Interviewer: How does an antibody grip a surface where greasy helical side chains sit right beside positively charged arginine and lysine? That is the problem posed by this site on a PF12512 family protein from Burkholderiaceae.

The target sequence: MPDISIEQLEAAINIWRNRKPSPEGSDQAPALCAEARALADVYGTMIFKRLVTVDTATFNEVQTAAYAAATPERYA

The starting antibody Fv: VH: EVQLQESGAELMKPGASVKISCKATGYTSSYLKIEWIKQRPGHSLEWIGEIIAGLDSIYYNEKVKGKVTFTADASSNTAYMQLSSLTSEDSAVYYCARWLGGNAYWGQGTTLTVSS VL: DIELTQSPATLSVTPGDSVSLSCRASQSVSSYLHWYQQKSHESPRLLIKYANTLESGIPSRFSGSGSGTDFTLSINSVETEDFGVYFCQQSDDMPQTFGGGTKLDIK

Co-folded model of the target and the binder:
């Protein structure tokens, strides 16, 4: 089961933020799309626990799907 | 080299508000990550919370809920902590810190004195 | 909140002595336990991360051991620059907490 670095997670978050930018014109704070929020929650836990890597086997289903869809891949 | 530079010492009256800054230089990750720690004389160090700029990721120690507000300006790599409704219990040294690449970096501390 | 209890509160030693400082957590923190040194009028300095991993640039006379609830910082052959206060910190559970500190004094 692969470990990923905090930098790989940052890149995945940035991919989702670019793909689904925060909507304009809300009276709410700037909002991440669901995929970016799910990965940002992993990122926040890593920062809190001072981790530099995380095992993707610990991701929930939303986090797993969000990360997989943000990594480069081609149809096989 | 990574450095965290905090704003200067503050002398404040009870009931006022103060904003302490923490500017990061020398190394920049994709997201500014700053945590804040309080140290009163004669007391343990106290983790106040953390902010990850740009991710709407702000975490406060429940004990400081309503007292503290974190903000950040990513363009200047500066984090801010505002303390409101100051009392003598808020007199302390306040540190900003970050962990990056498994290493810890600390600001020099900001001394806040609240005097009636 | 997870309490970290450090003992002894003060330890007086002669340079060259070897010492051990204790940190006990009120519940398991796994290995998310870190040790800091703080000298008068200075910011804390990280010594040991994750219970037993020496921070880059820290002398090898420092070492850490333990997991779960019982942790130890050891200093082999204390040097004069080692005097100050030592804190443990846990980052396993919100909020992060610190121990009360052990002051290492010159005898």
């Amino acid at each position: 089961m692969p470990d990923i670095s905090i930098e790989q997670l940052e890149a995945a978050i940035n991919i989702w933020r670019n793909r689904k930018p925060s909507p304009e014109g809300s009276d709410q704070a700037p909002a991440l799309c669901a995929e970016a929020r799910a990965l940002a929650d992993v990122y926040g836990t890593m920062i809190f626990k001072r981790l530099v890597t995380v095992d993707t086997a610990t991701f929930n289903e939303v986090q797993t799907a969000a990360y997989a869809a943000a990594t480069p891949e081609r149809y096989a | 080299e990574v450095q965290l530079q905090e704003s200067g010492a503050e002398l404040m009256k009870p009931g006022a508000s103060v904003k302490i800054s923490c500017k990061a230089t020398g190394y920049t990750s994709s997201y500014l990550k700053i945590e804040w720690i309080k140290q009163r004389p004669g007391h343990s160090l106290e983790w106040i919370g953390e902010i990850i700029a740009g991710l709407d990721s702000i975490y406060y120690n429940e004990k400081v809920k309503g007292k503290v507000t974190f903000t950040a300006d990513a363009s200047s790599n500066t984090a801010y902590m505002q303390l409101s409704s100051l009392t003598s219990e808020d007199s302390a040294v306040y540190y900003c810190a970050r962990w990056l690449g498994g290493n810890a970096y600390w600001g020099q501390g900001t001394t806040l004195t609240v005097s009636s | 909140d997870i309490e970290l209890t450090q003992s002894p509160a003060t330890l007086s030693v002669t340079p060259g002595d070897s010492v051990s400082l204790s940190c006990r957590a009120s519940q398991s923190v796994s290995s998310y336990l870190h040790w800091y040194q703080q000298k008068s009028h200075e910011s804390p300095r990280l010594l040991i991360k994750y219970a037993n991993t020496l921070e880059s640039g820290i002398p090898s006379r420092f070492s850490g051991s333990g997991s779960g609830t019982d942790f130890t910082l050891s200093i082999n052959s204390v040097e004069t620059e080692d005097f100050g206060v030592y804190f443990c910190q846990q980052s396993d559970d919100m909020p992060q907490t610190f121990g009360g500190g052990t002051k290492l004094d010159i005898k």

Designer: The structures and every change in binding are computed predictions, not measurements. Numbering runs sequentially along each chain. Antibody residues are marked heavy or light, and the rest belong to the target.

Interviewer: How's binding affected by heavy D56→T?

Designer: It isn't, really, in the prediction. The aspartate in CDR-H2 has a backbone hydrogen bond with target R37, whereas threonine only grazes P30 and R37. Heavy Y31 gains packing on R17. The starting sequence remains the working design.

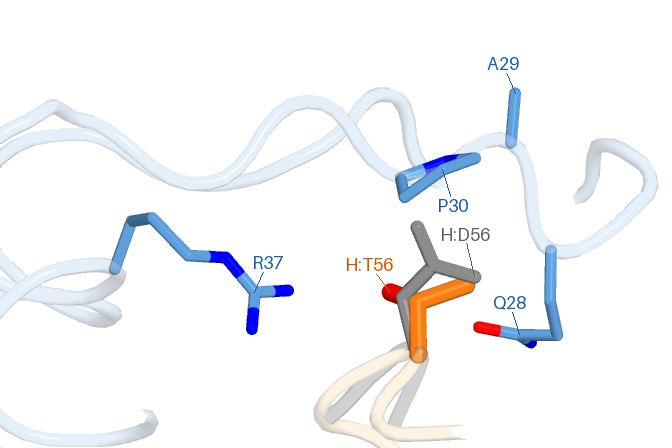
Heavy D56→T near target P30 and R37, with the old side chain gray, the new one orange and target residues blue. Each close-up shows one of several predicted models, with close polar atoms joined by dashes; the text follows the consensus of the predictions, so the two can differ.

Interviewer: Does light S91→E outperform the working design?

Designer: No, it's predicted to underperform. The CDR-L3 serine rests against target K49, and the variant has no reliable pose. A nearby lysine seems insufficient to make a larger, acidic residue fit here.

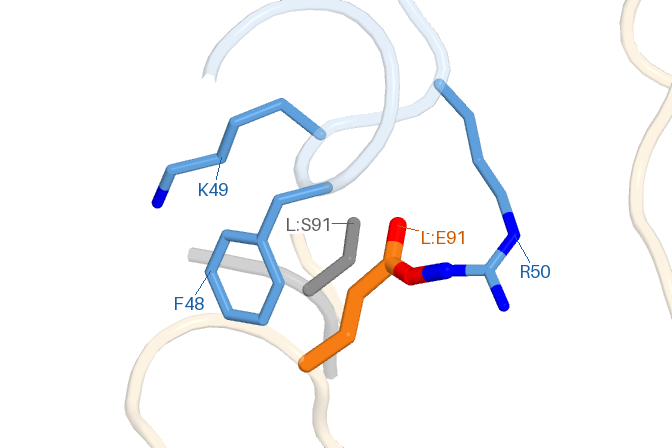
Light S91→E with target F48, K49 and R50.

Interviewer: Briefly: light P95→A and binding?

Designer: Impairs it, as modelled. The proline only brushes target F48, yet with alanine the complex cannot be placed confidently. Proline restricts the backbone, so it may hold CDR-L3 in shape.

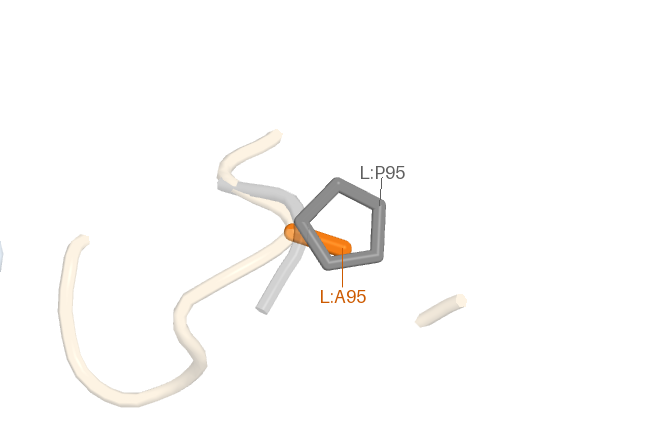
Light P95→A, with no target residue near enough to draw.

Interviewer: I'm curious whether heavy S30→L holds the target more firmly.

Designer: No, about as firmly, by prediction. The CDR-H1 serine hardly reaches target E10, while leucine lies against E10 and N14. Neighbouring heavy Y31 gains packing on R17 but loses its hydrogen bond to N14, so the changes may cancel.

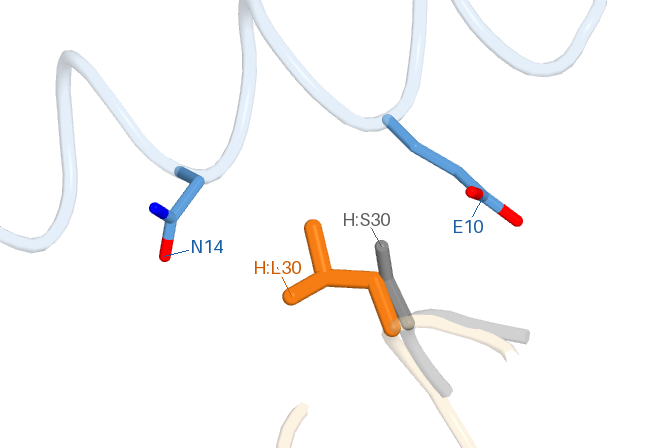
Heavy S30→L with target E10 and N14.

Interviewer: How does light Y50→H affect binding?

Designer: Positively, in the prediction. The CDR-L2 tyrosine leans on target R50 and hydrogen-bonds to its backbone. Histidine keeps both contacts and adds a bond to the backbone of K49. Its smaller ring, with two nitrogens, may suit this stretch of backbone better. The mutation joins the working design.

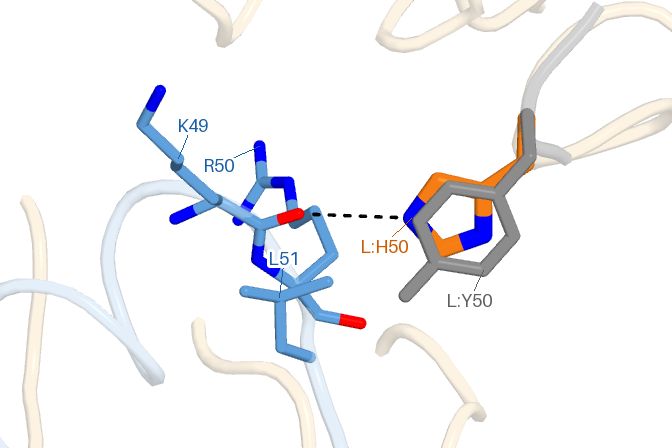
Light Y50→H with target K49, R50 and L51.

Interviewer: Is it correct that light S91→Q/D92→Y outperforms that design?

Designer: No, it's predicted to fall far short. Light S91 skims target F48, K49 and R50, while light D92 makes a salt bridge and a backbone hydrogen bond with K49. The variant yields no dependable pose. Lost charge pairing or added bulk could be responsible, but the two mutations can't be separated.

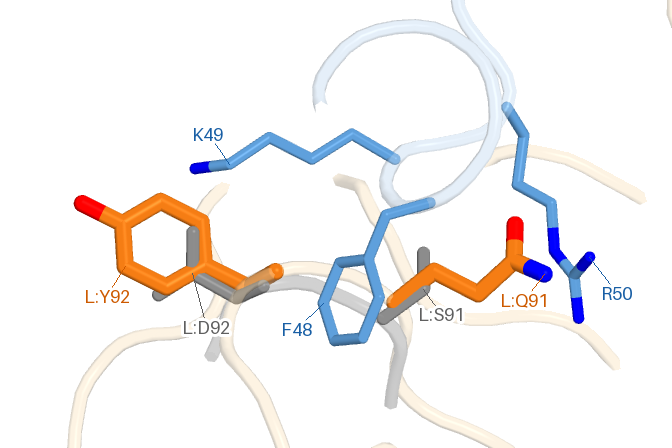
Light S91→Q/D92→Y laid onto the earlier pose, with target F48, K49 and R50.

Interviewer: Briefly: heavy G54→R and binding?

Designer: No real predicted effect. The CDR-H2 glycine has only faint contact with target R17 and L32. Arginine brings a positive charge close to R17, apparently at little cost. Glycine stays in the working design.

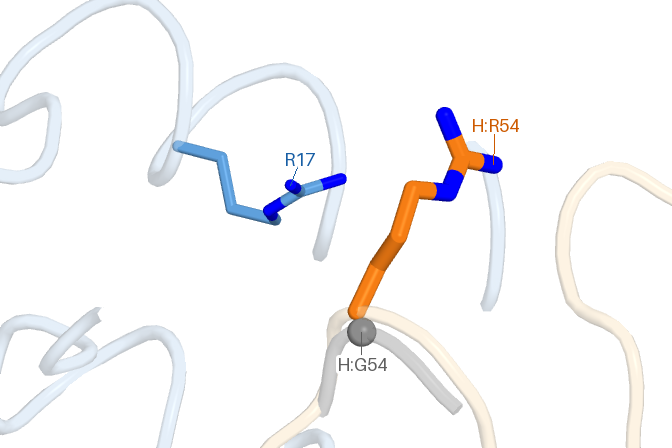
Heavy G54→R with target R17.

Interviewer: I'd like to know whether light D93→L gives a firmer hold.

Designer: No, a far weaker one is predicted. This CDR-L3 aspartate scarcely meets target F48, and leucine leaves the pose uncertain. The direct contacts don't explain so large a loss.

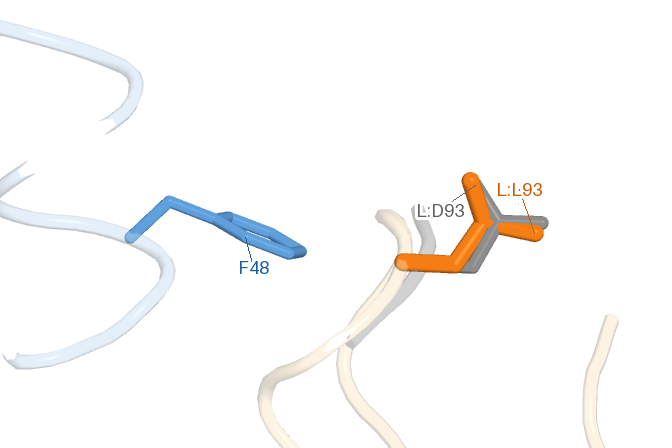
Light D93→L laid onto the earlier pose, with target F48.

Interviewer: How's binding affected by heavy K33→R/I52→T?

Designer: Negatively, as computed. Both original residues press against target Y43 and I47. Arginine retains that packing and adds a salt bridge to E10 and a hydrogen bond to Y43, and light S91 gains a bond to the F48 backbone. Threonine, however, only grazes Y43. Lost hydrophobic packing may outweigh the polar gains, though neither mutation is isolated.

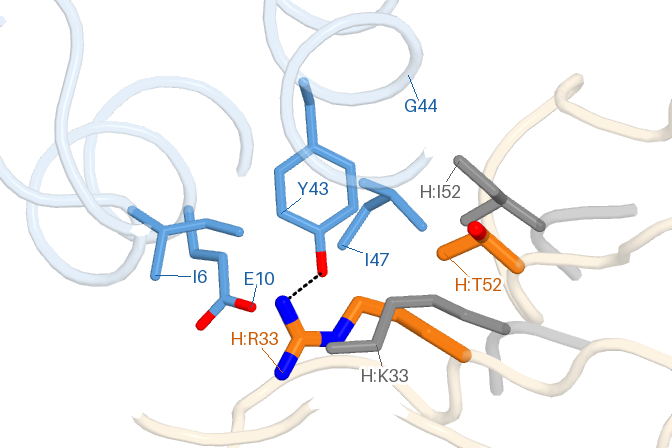
Heavy K33→R/I52→T with target E10, Y43 and I47.

Interviewer: Would you say heavy S29→D/W99→R beats the working design?

Designer: No, its predicted binding is far worse. Heavy S29 hardly contacts target E10, while heavy W99 in CDR-H3 lies against R50. No trustworthy pose emerges for the variant. Replacing an aromatic face with a positive charge beside R50 is a plausible cause, but the aspartate may contribute.

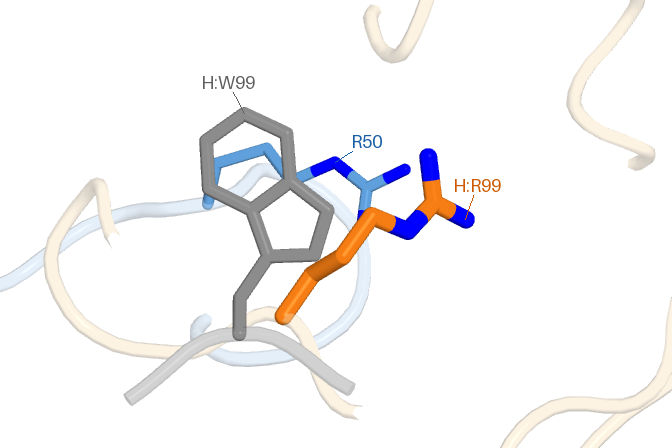
Heavy W99→R laid onto the earlier pose, with target R50.

Interviewer: In short: heavy L55→N and binding?

Designer: Impairs it greatly, by prediction. The CDR-H2 leucine nestles against target A40 and Y43, and with asparagine the placement becomes unreliable. The two side chains are similar in size, suggesting that this helical patch needs a nonpolar partner.

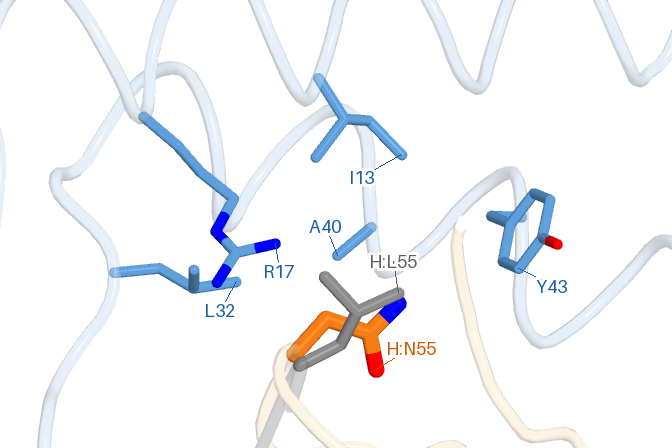
Heavy L55→N with target L32, A40 and Y43.

Interviewer: I wonder whether heavy G102→A leaves the target more firmly bound.

Designer: No, just as firmly, as modelled. Both glycine and alanine at this CDR-H3 position merely brush target V52, so the extra methyl seems to have little to do.

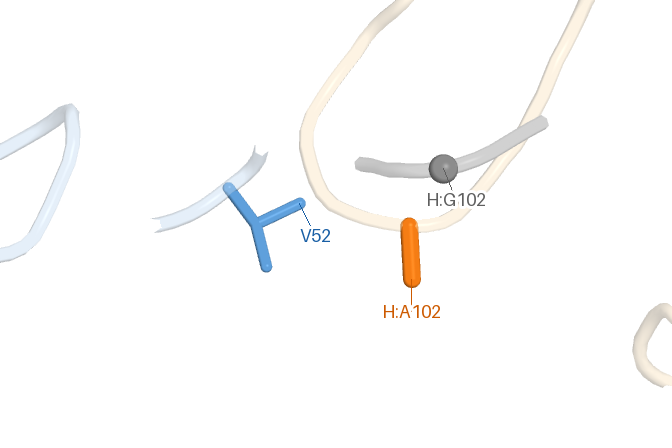
Heavy G102→A with target V52.

Interviewer: How does heavy Y31→F affect binding?

Designer: Hardly at all, in the prediction. The CDR-H1 tyrosine sits against target E10, N14 and Y43 and hydrogen-bonds to N14 and R17. Phenylalanine gives up those bonds but extends the packing to I13 and R17, which may compensate. Tyrosine stays.

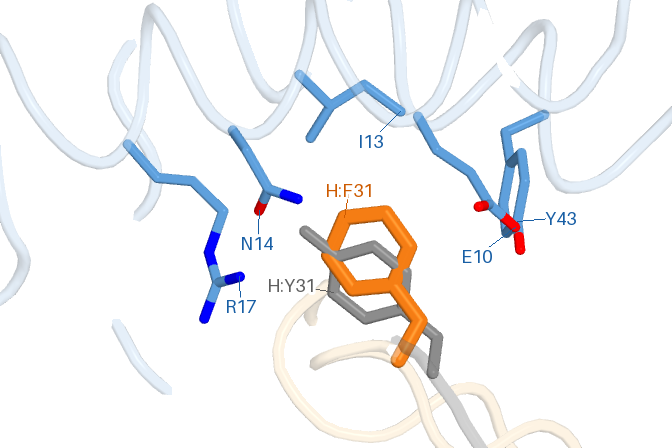
Heavy Y31→F with target E10, I13, N14, R17 and Y43.

Interviewer: Is it fair to say heavy K33→H outperforms the working design?

Designer: Yes, it's predicted to. The CDR-H1 lysine contacts target Y43 and I47, and histidine keeps only I47. The gains lie elsewhere: heavy Y31 adds packing on I13 and R17, and light S91 hydrogen-bonds to the F48 backbone. A compact, mostly neutral ring may let the surrounding loops settle closer. This mutation is carried forward.

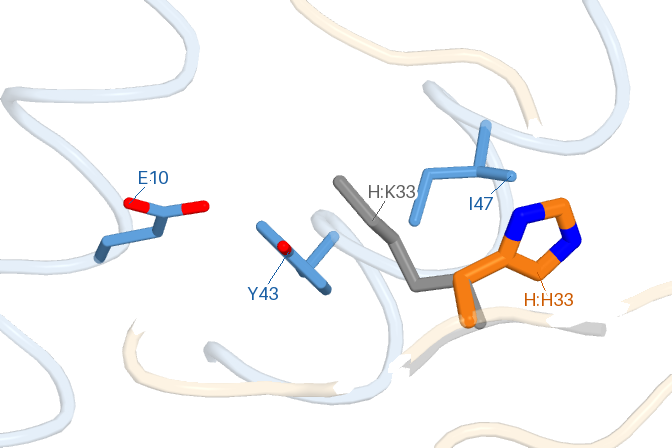
Heavy K33→H with target E10, Y43 and I47.

Interviewer: Briefly: heavy D56→W and binding?

Designer: No appreciable computed effect. In the working design, the aspartate now only skims target P30 and R37. Tryptophan rests on A31 and L32, and heavy S29 gains a hydrogen bond to E10. As with threonine, the position appears tolerant, and aspartate stays.

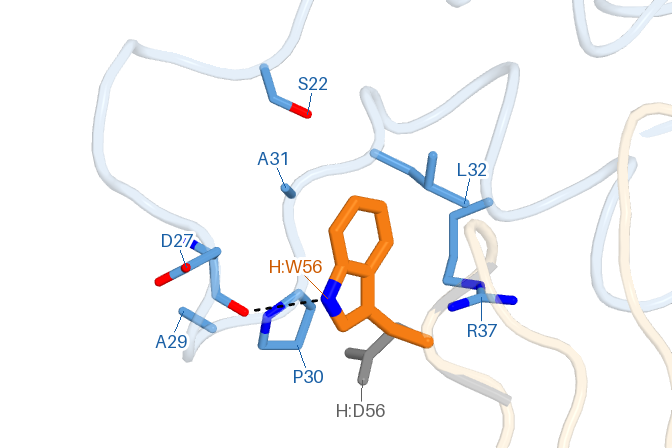
Heavy D56→W with target P30, A31, L32 and R37.

Interviewer: I'm curious whether heavy W99→E/light Q96→L tightens the hold.

Designer: No, it's expected to loosen it. The tryptophan lies against target R50 and hydrogen-bonds to the L51 backbone. Glutamate keeps the packing and forms a salt bridge with R50, but drops the L51 bond. In CDR-L3, leucine preserves glutamine's packing on F48 but loses its hydrogen bonds to R50 and the F48 backbone. Light S91 also loses its bond to F48, while heavy S29 gains one to E10. The new contacts may not repay that broken network, though neither mutation can be blamed alone.

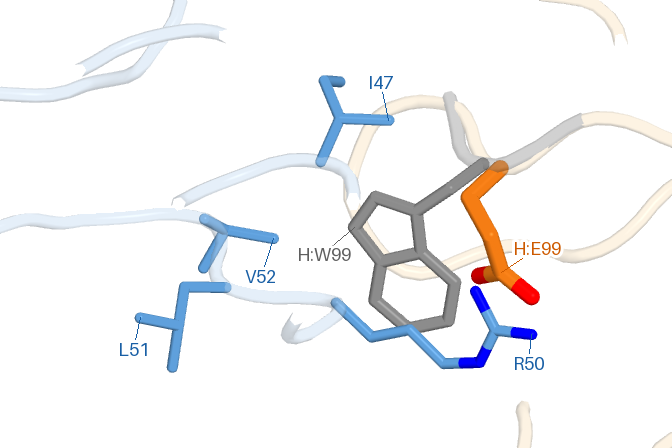
Heavy W99→E with target I47, R50, L51 and V52.

Interviewer: How's binding affected by heavy G54→R/light Y32→F?

Designer: Positively, as predicted, and both mutations are kept. Where glycine grazes target R17 and L32, arginine now lies against R17 despite their like charges. In CDR-L1, tyrosine contacts K49, while phenylalanine reaches both K49 and L51. Heavy G54→R alone makes little difference in an earlier design, which hints that the less polar ring helps beside L51, but light Y32→F is never tried alone.

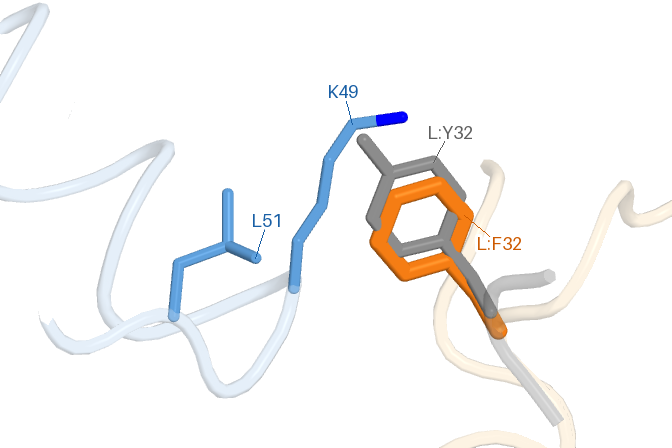
Light Y32→F with target K49 and L51.

Interviewer: Which design comes out best?

Designer: The one carrying heavy K33→H/G54→R and light Y32→F/Y50→H. It is predicted to bind far better than the start, with moderate confidence in the interface.

Its sequence: VH: EVQLQESGAELMKPGASVKISCKATGYTSSYLHIEWIKQRPGHSLEWIGEIIARLDSIYYNEKVKGKVTFTADASSNTAYMQLSSLTSEDSAVYYCARWLGGNAYWGQGTTLTVSS VL: DIELTQSPATLSVTPGDSVSLSCRASQSVSSFLHWYQQKSHESPRLLIKHANTLESGIPSRFSGSGSGTDFTLSINSVETEDFGVYFCQQSDDMPQTFGGGTKLDIK

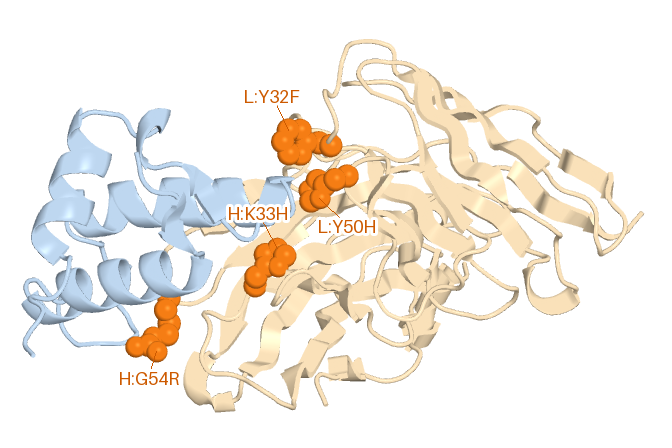
The whole final complex, with the target pale blue, the binder pale orange and side chains that differ from the start as orange spheres.

Interviewer: So what does this target want from a binder?

Designer: Over the target helices, the predictions favor nonpolar packing: leucine at heavy 55, probably isoleucine at heavy 52, and an aromatic ring at heavy 31, with a compact histidine at heavy 33.

Around target F48 to L51, they favor polar contacts framed by hydrophobic ones. Light H50, S91 and Q96 hydrogen-bond to the backbone, light D92 pairs with K49, and heavy E35 pairs with R50. Heavy W47 and light M94 cover F48, heavy W99 covers R50, and light F32 spans K49 and L51.

They argue against making heavy 55 polar or disturbing CDR-L3, even at light D93 and P95, which hardly meet the target. They also disfavor the variants that gain a salt bridge while giving up existing packing or backbone hydrogen bonds.